A glutamine on a loop of the target stands out in this site, because several residues of the antibody's heavy-chain CDR-H3 gather around it. The target is an SH3 domain-containing protein from Rotaria, possibly just one domain of it, and the binder is an antibody Fv. Every structure here, and every gain, loss or tie in binding, is computed rather than measured.

The target sequence is: MYSFIVQSLILLLTISATFQADNTVLCFQAAAILKCPSKSCSAIGYVRNEVSYPSDCFVIGKDPGFNSKYYRINLLDGGYGYVNSNYCSGNSYFC

The starting antibody is: VH: QVQLQQSGPRLVRPSQTLSLTCAISGDSTTSRVKLYSWIRQSPSRGLEWLGRTFIKVNLENEYAVSVKSRITVNPDTSRNQFTLQLNSVTPEDTALYYCARIKFPTGGQYFDYWGQGTLVTVSS VL: QSALTQPASVSGSPGQSITISCTGTSSDIGDNDEVTWYQQHPDKAPKVLLYYVNKRPSGVSSRFSGSKSGNTASLTISGLQAEDQADYHCSSLGSENRWVFGGGTKLTVL

Folding the sequences together gives this model.
């Protein structure tokens, strides 16, 4: 009973969050989430193909020899990561 | 097997709008994210990327700087096709026009499937 | 006019190796690994040979190889064959998801 209610609530919250998520990016290729907005920065995670991630803004990277536009990803722990716009698309607000 | 079938008029007068359609068949994947482009080729300028659109999701298009004031690419998810509209054409827009699919292998991107090409002549 | 500069033509004899260059800016080539090479035979659409500087898609001969040094990417064709006679195009995926192409190189096999 309690486990089934919890699973139903998680499903409903997931659906509701999807419909109410105004600030996201949709990733269309698996790619690194970087610690900073440069291709030389360490990976701290990965985005998955066909998954949306919370992101309020983008930055222009400090190492522009590649596509320098990075989406800033809101991490579950409250910090930020960066994914290159070659692999994801979404909002266009500059941080 | 993915096929891109192009259609549209081959002769357009200056100042008119060039319109082409690319119909997609044989792409049976359940993927929600499909990216396609228009590319043209002329003897004087070679290959020239014009723009990119998504099929099945409503995300922003990207256009080449050289044409972005005149171009519109419209996806039509219900018909599994997308169109090119290029306004105010001049003889410099005479080219062989292709539609193409973007493939995303592990690390990298490239155009893997191309339409048959449509030679569009802009002249009076 | 073209963002990337290629020689207009190159030639070679069967069995030789030839190299086609593609020169751009640091943002298009030097610091950018999204570099792709296409082969195009007459009256055909381009076909990818290499992507990400030097990766070969399945079905592309190992006679085709790629490299990059500074702001120049290079396509090398070893063991040149008659069917290699074609146009060759380089491209890069530059800033803001915009593709740019070289002017193309016509390869003649003597």
């Amino acid at each position: 009973m309690y486990s089934f209610i919890v699973q139903s609530l998680i499903l409903l919250l997931t659906i509701s969050a999807t419909f109410q998520a105004d600030n996201t990016v949709l990733c269309f290729q698996a790619a690194a989430i970087l610690k900073c907005p440069s291709k030389s920065c360490s990976a701290i995670g990965y985005v998955r193909n066909e998954v949306s991630y919370p992101s309020d803004c983008f930055v222009i990277g400090k190492d522009p020899g590649f596509n320098s536009k990075y989406y800033r990803i809101n991490l579950l722990d409250g910090g930020y990561g960066y994914v290159n716009s070659n692999y994801c698309s979404g909002n266009s607000y500059f941080c | 097997q993915v096929q891109l079938q192009q259609s549209g008029p081959r002769l357009v007068r200056p100042s008119q709008t060039l319109s082409l359609t690319c119909a997609i068949s044989g792409d049976s994947t359940t993927s929600r994210v499909k990216l396609y482009s228009w590319i043209r080729q002329s003897p004087s300028r070679g290959l020239e990327w014009l723009g990119r659109t998504f099929i099945k999701v409503n995300l922003e298009n990207e256009y080449a700087v050289s044409v972005k004031s005149r171009i519109t690419v419209n996806p039509d998810t219900s018909r599994n096709q997308f169109t090119l509209q290029l306004n105010s054409v001049t003889p410099e827009d005479t080219a062989l026009y292709y539609c193409a699919r973007i493939k995303f292998p592990t690390g990298g991107q490239y155009f893997d499937y191309w339409g048959q090409g449509t030679l569009v002549t802009v002249s009076s | 006019q073209s963002a990337l500069t290629q020689p207009a033509s190159v030639s070679g004899s069967p069995g030789q190796s030839i190299t086609i260059s593609c020169t751009g800016t640091s943002s298009d080539i030097g610091d950018n690994d999204e570099v792709t090479w296409y082969q195009q035979h007459p009256d055909k659409a381009p076909k990818v040979l290499l992507y990400y500087v030097n990766k070969r898609p399945s079905g592309v001969s190992s006679r085709f190889s790629g490299s990059k040094s500074g702001n120049t990417a290079s396509l090398t064709i070893s063991g040149l064959q008659a069917e290699d006679q074609a146009d060759y195009h380089c491209s890069s995926l530059g800033s803001e998801n915009r593709w740019v192409f070289g002017g193309g190189t016509k390869l003649t096999v003597l």

Numbering is sequential along each chain and follows no antibody convention. Binder residues are labelled heavy-chain or light-chain, and that glutamine is target Q29. We compare each mutant with the running best, which at first is the starting antibody.

We begin with heavy-chain G107N, at a CDR-H3 glycine that only grazes target Q29. Taken alone, this variant is predicted to bind about as tightly as the running best. The asparagine also just brushes Q29, and light-chain L93 loses its packing against target N86. The added amide seems to find no partner, and we keep the glycine.

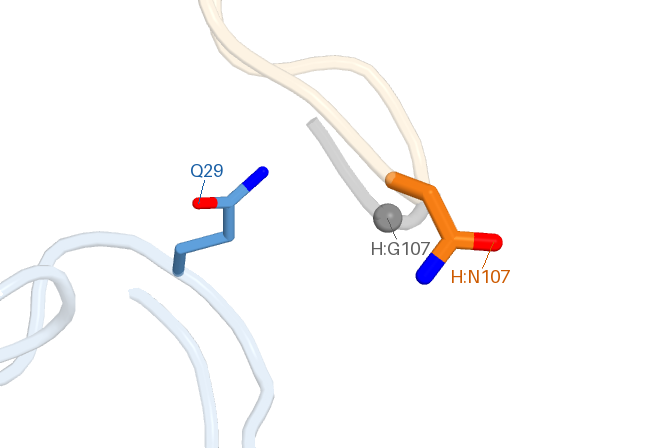
Heavy-chain G107N beside target Q29, with the old side chain in gray, the new one in orange and target residues in blue. Dashes in these pictures mark polar contacts in a single prediction; only those that persist from model to model count as bonds in the text.

Next door, heavy-chain G108 hydrogen-bonds to target Q29 through its backbone. If we introduce G108E, what we see is looser predicted binding. The mutant cannot be placed reliably on the target, so we have no contacts to explain the loss. A glutamate may ask for more room or flexibility than the loop can give, and we leave it behind.

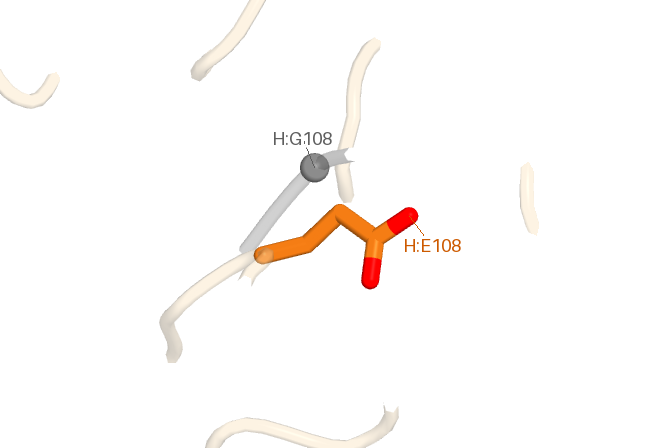
Heavy-chain G108E, with no target residue near enough to be drawn.

Heavy-chain F104T replaces a CDR-H3 aromatic ring that lies against target F28 and Q29. The thing to know about this mutation is that it greatly strengthens the modelled interaction. Threonine still rests against Q29, and its hydroxyl forms a hydrogen bond to the backbone of F28. This spot probably suits a small polar group that can reach the target's main chain better than it suits a large ring. The mutant becomes the running best.

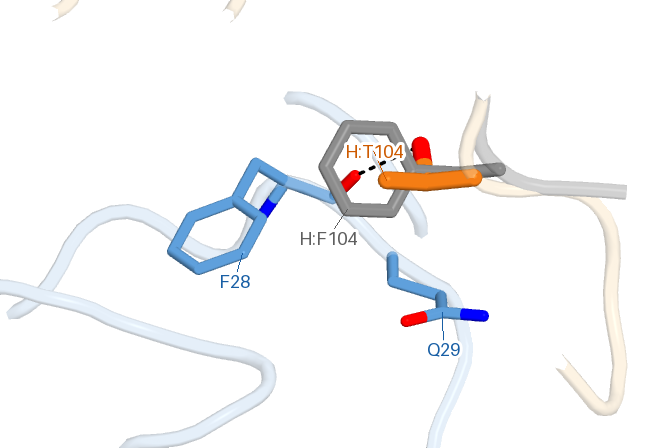
Heavy-chain F104T with target F28 and Q29, the old binder laid onto the new pose.

Now we pair heavy-chain G107K with light-chain E96N. The glycine skims target Q29, while the glutamate, in CDR-L3, makes only faint contact with target N67 and N86. With the binder modified in these two places, its predicted affinity rises sharply. The lysine hardly engages Q29, but the asparagine settles against target F66. Elsewhere, heavy-chain E60 and E62 gain salt bridges to target K69, and light-chain S95 gains a hydrogen bond to target D63. The interface may have reseated, though this pair cannot tell us which mutation is responsible. We carry both forward.

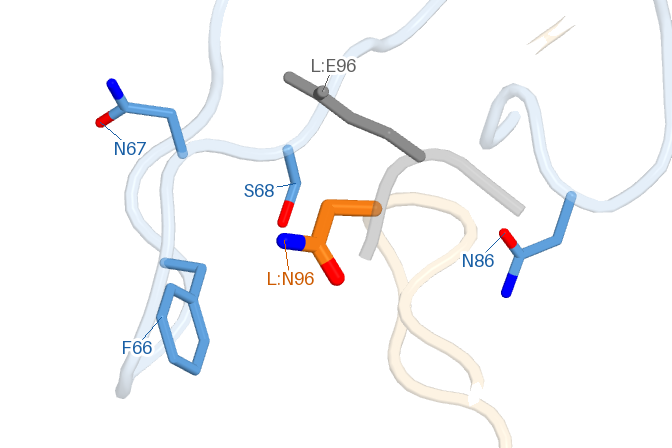
Light-chain E96N among target F66, N67, S68 and N86.

Heavy-chain G108R puts a long, positive side chain on the glycine whose backbone bonds to target Q29. On its own, this variant is expected to bind less tightly than the running best. The backbone bond survives, heavy-chain R32 gains a salt bridge to target E50, and heavy-chain K107 bonds to target A30, backbone to backbone. However, heavy-chain V33 and L59 come away from target L26, and heavy-chain F54 from target S89. Since both charges fare poorly here, the likelier problem is having a side chain at all. Glycine stays.

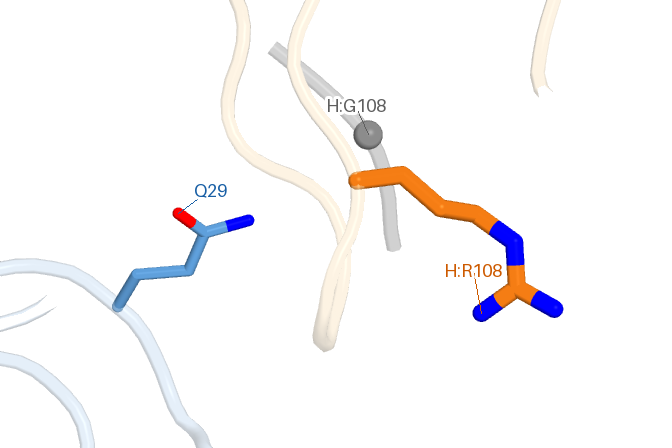
Heavy-chain G108R next to target Q29.

In CDR-L1, light-chain S27 sits at the fringe of target P64 and G65. If we introduce S27T, we see essentially steady binding in the prediction. Threonine hydrogen-bonds to the backbone of P64 and leans on target F66. These added contacts bring no evident benefit, a reminder that a busier interface need not be a better one. We keep serine.

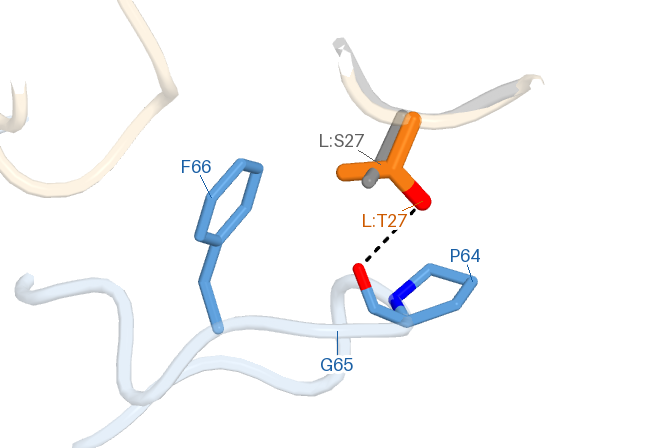
Light-chain S27T alongside target P64, G65 and F66.

Heavy-chain T104F/T106G changes two CDR-H3 threonines. The first bonds to the backbone of target F28 and rests on Q29, while the second only brushes target Q29 and A30. What matters about this pair is that it greatly weakens the computed interaction. The phenylalanine lies against F28 and Q29 without the hydrogen bond, and the glycine scarcely reaches Q29. Heavy-chain L35, E62 and P105 lose their contacts with target F28, K69 and Q29, respectively, despite new packing elsewhere. Undoing F104T probably explains much of the loss, although the glycine may also loosen the loop. Neither mutation is kept.

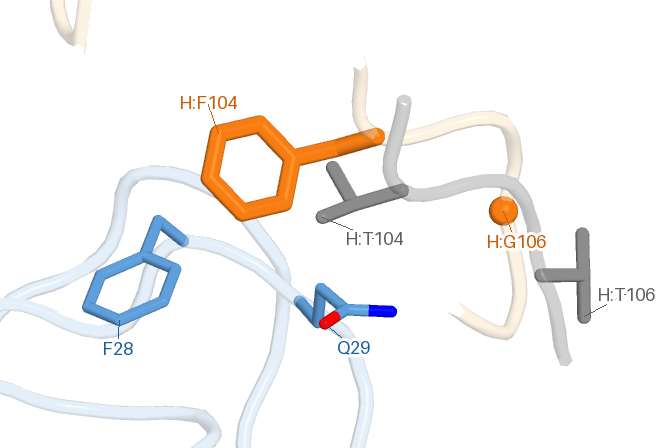
Heavy-chain T104F/T106G with target F28 and Q29.

Heavy-chain R32, in CDR-H1, hydrogen-bonds through its backbone to target E50. It is through R32Q that we next modify the binder, and its predicted affinity holds about steady. Glutamine keeps that bond, uses its side chain to bond to the backbone of E50, and nestles against target L26 and E50. A positive charge therefore appears dispensable when a neutral polar group stands in. The running best retains arginine.

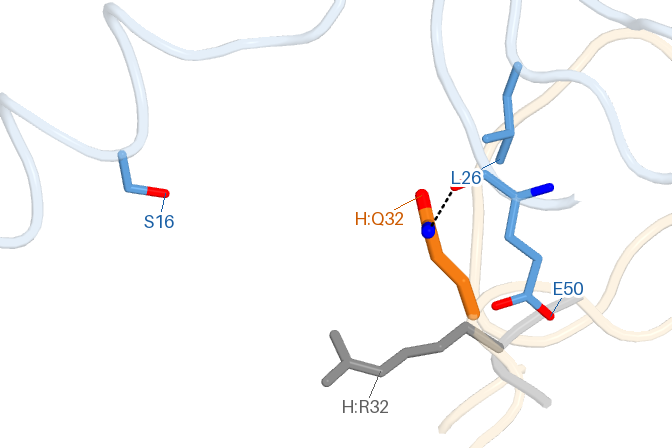
Heavy-chain R32Q near target S16, L26 and E50.

Light-chain N96E restores the original glutamate in place of the asparagine that rests on target F66. Taken alone, this variant is predicted to bind less tightly than the running best. The glutamate lies against target K69 instead, with backbone bonds to target S85 and N86. Light-chain S95 loses its hydrogen bonds to target D63 and N84, and light-chain N97 loses one to S85. The longer side chain seems to pull its neighbours out of place, which suggests that E96N supplies at least part of the earlier paired gain. Asparagine stays.

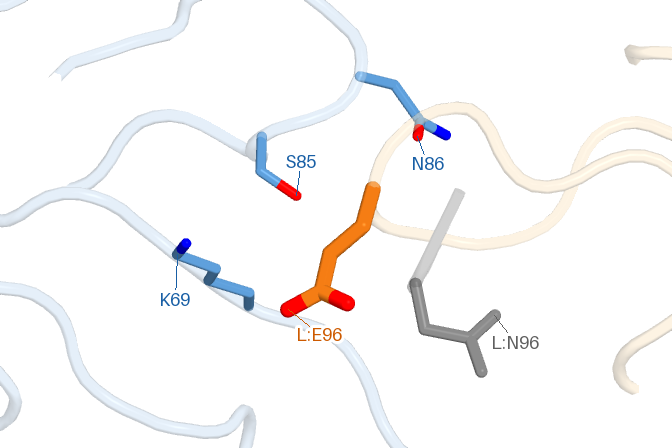
Light-chain N96E with target K69, S85 and N86, the old binder laid onto the new pose.

Heavy-chain T106S/Q109N trims a carbon from each of two CDR-H3 side chains. The threonine lightly touches target Q29 and A30, whereas the glutamine hydrogen-bonds to both Q29 and the backbone of target N86. If we introduce the pair, what we see is much looser modelled binding. Serine remains peripheral, and asparagine holds Q29 but no longer reaches N86. Light-chain L93 also loses its packing on N86, though light-chain N97 gains a bond there. Glutamine's length may be needed to span the two target loops, but we cannot separate the mutations, and we drop both.

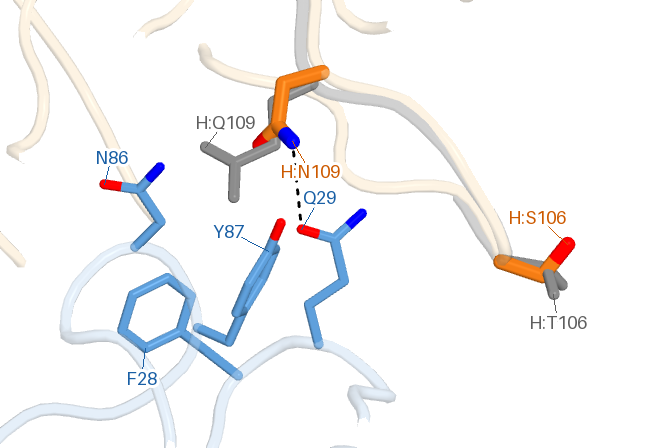
Heavy-chain T106S/Q109N with target F28, Q29, N86 and Y87.

Light-chain N96D turns the amide lying against target F66 into a carboxylate of nearly the same shape. The thing to know about it is that it strengthens the predicted interaction. Aspartate rests on F66 just as asparagine does, so the contacts do not explain the gain. Longer-range attraction to target K69 is conceivable, but glutamate has the same charge and does worse, so short length presumably matters too. This mutant becomes the running best.

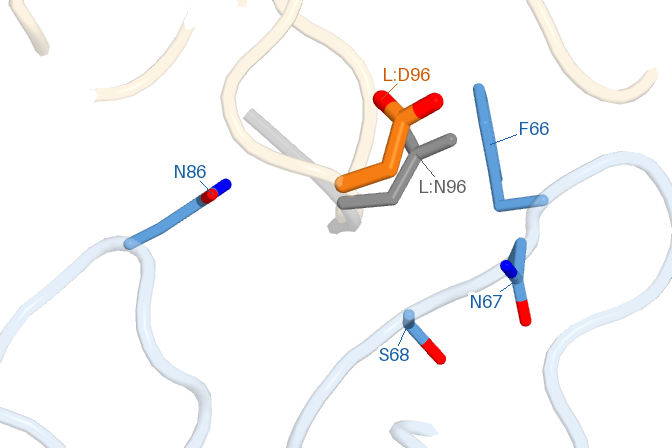
Light-chain N96D among target F66, N67, S68 and N86.

Heavy-chain Q109 links target Q29 to the backbone of N86, and light-chain D96 lies on target F66. We modify the binder through heavy-chain Q109R and light-chain D96S, and its computed affinity falls steeply. Arginine preserves the glutamine's hydrogen bonds, while serine leaves F66 and bonds to N86 through its backbone. Heavy-chain T104 loses its bond to target F28, and light-chain S95 lets go of target D63 and N84. Either the arginine's bulk or the loss of aspartate could be disturbing these neighbours. We carry neither forward.

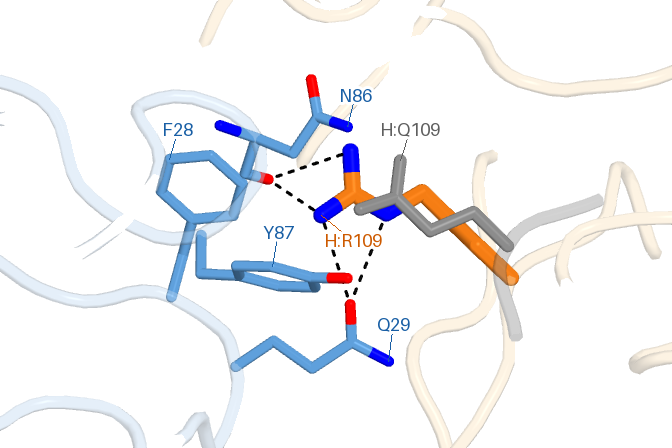
Heavy-chain Q109R with target F28, Q29, N86 and Y87.

Heavy-chain T29S removes a methyl group from a CDR-H1 residue that has no lasting contact with the target. By itself, this variant is expected to bind about as tightly as the running best. Serine also stays clear of the target. Heavy-chain S31 loses its hydrogen bond to target E50, while the backbone of heavy-chain N58 gains one to target N91, perhaps an even trade. Threonine remains.

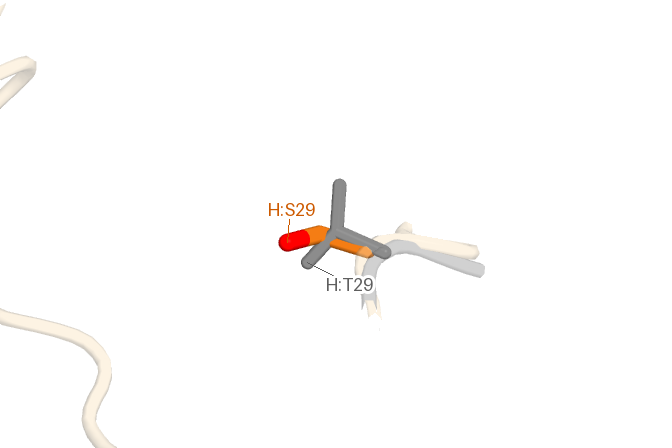
Heavy-chain T29S, with no target residue close enough to appear.

In the current running best, heavy-chain R32 lies along target E50, bonds to it through both backbone and side chain, and also hydrogen-bonds to target S52. If we introduce R32L, we see far looser predicted binding. Leucine makes only glancing contact with E50, and heavy-chain V57 slips off target L26. A branched hydrocarbon cannot supply the side-chain hydrogen bonds that arginine and glutamine offer, which is the likely cost. We keep arginine.

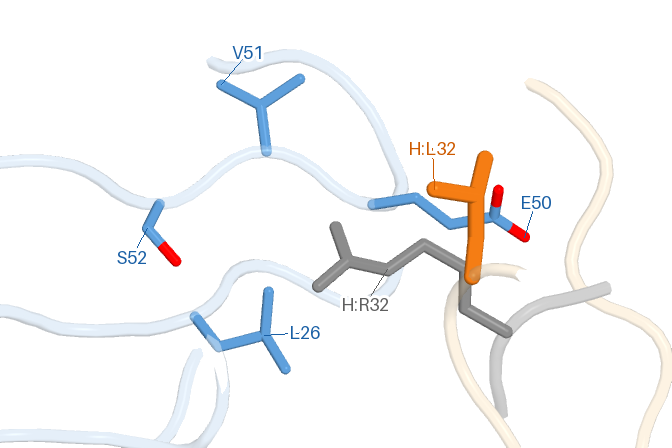
Heavy-chain R32L facing target L26, E50, V51 and S52.

Heavy-chain R32M replaces the same arginine, with its bonds to target E50 and S52, by a flexible, unbranched, nonpolar residue. The point to take from this mutation is that it severely weakens the modelled interaction. Methionine fits against target L26 and E50 and keeps its own backbone bond, much as glutamine does, but its side chain makes no hydrogen bond. Light-chain S95 and N97 also lose bonds to target D63 and S85, respectively. Packing apparently cannot substitute for a polar tip, and arginine stays.

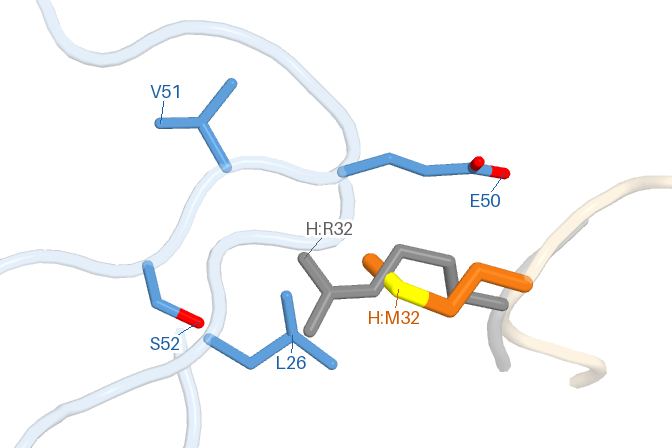
Heavy-chain R32M facing target L26, E50, V51 and S52.

Heavy-chain G108D comes together with light-chain S95R. The glycine's backbone bonds to target Q29, while the CDR-L3 serine bonds to target D63 through its hydroxyl and to target N84 through its backbone. With the binder modified this way, its predicted affinity falls a long way. The aspartate all but loses Q29. The arginine looks well accommodated: it keeps the N84 bond, forms a salt bridge with D63, hydrogen-bonds to target Y70 and lies against target K39 and N84. Light-chain E34 also gains a bond to target Y87. The other replacements of this glycine make G108D the likelier cause, but S95R is untested alone. We keep neither.

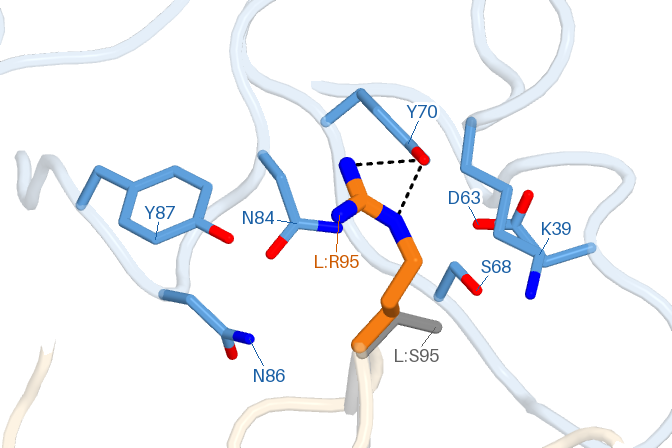
Light-chain S95R surrounded by target K39, D63, S68, Y70, N84, N86 and Y87.

The best design overall carries heavy-chain F104T/G107K and light-chain E96D, the latter reached by way of asparagine. It is predicted to bind far better than the starting antibody, and its interface is modelled with confidence.

Its sequence is: VH: QVQLQQSGPRLVRPSQTLSLTCAISGDSTTSRVKLYSWIRQSPSRGLEWLGRTFIKVNLENEYAVSVKSRITVNPDTSRNQFTLQLNSVTPEDTALYYCARIKTPTKGQYFDYWGQGTLVTVSS VL: QSALTQPASVSGSPGQSITISCTGTSSDIGDNDEVTWYQQHPDKAPKVLLYYVNKRPSGVSSRFSGSKSGNTASLTISGLQAEDQADYHCSSLGSDNRWVFGGGTKLTVL

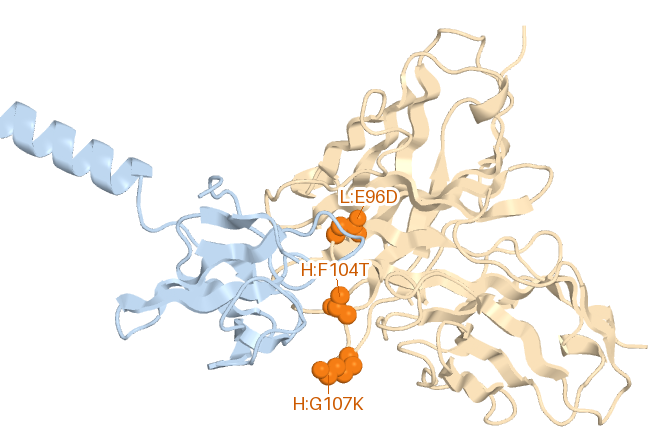
The whole final complex, with the target in pale blue, the binder in pale orange and the side chains that differ from the start as orange spheres.

Around target F28 and Q29, the predictions favor a CDR-H3 that makes well-placed hydrogen bonds: a small hydroxyl-bearing threonine at heavy-chain 104, glycine at 108, and glutamine at 109 reaching across to target N86. Lysine at heavy-chain 107 is compatible with this arrangement, though its own contribution is unknown. At heavy-chain 32 they favor a long polar side chain, arginine or glutamine, that can bond to the backbone of target E50. Nearby, hydrophobic heavy-chain V33, L35, F54 and V57 cover target L26 and F28. At light-chain 96 they favor a short side chain against target F66, aspartate ahead of asparagine, with light-chain S95 and N97 free to bond to target D63, N84, S85 and N86.

The changes they disfavor are a phenylalanine ring at heavy-chain 104, a charged side chain in place of heavy-chain G108, a nonpolar residue at heavy-chain 32, and the longer glutamate at light-chain 96.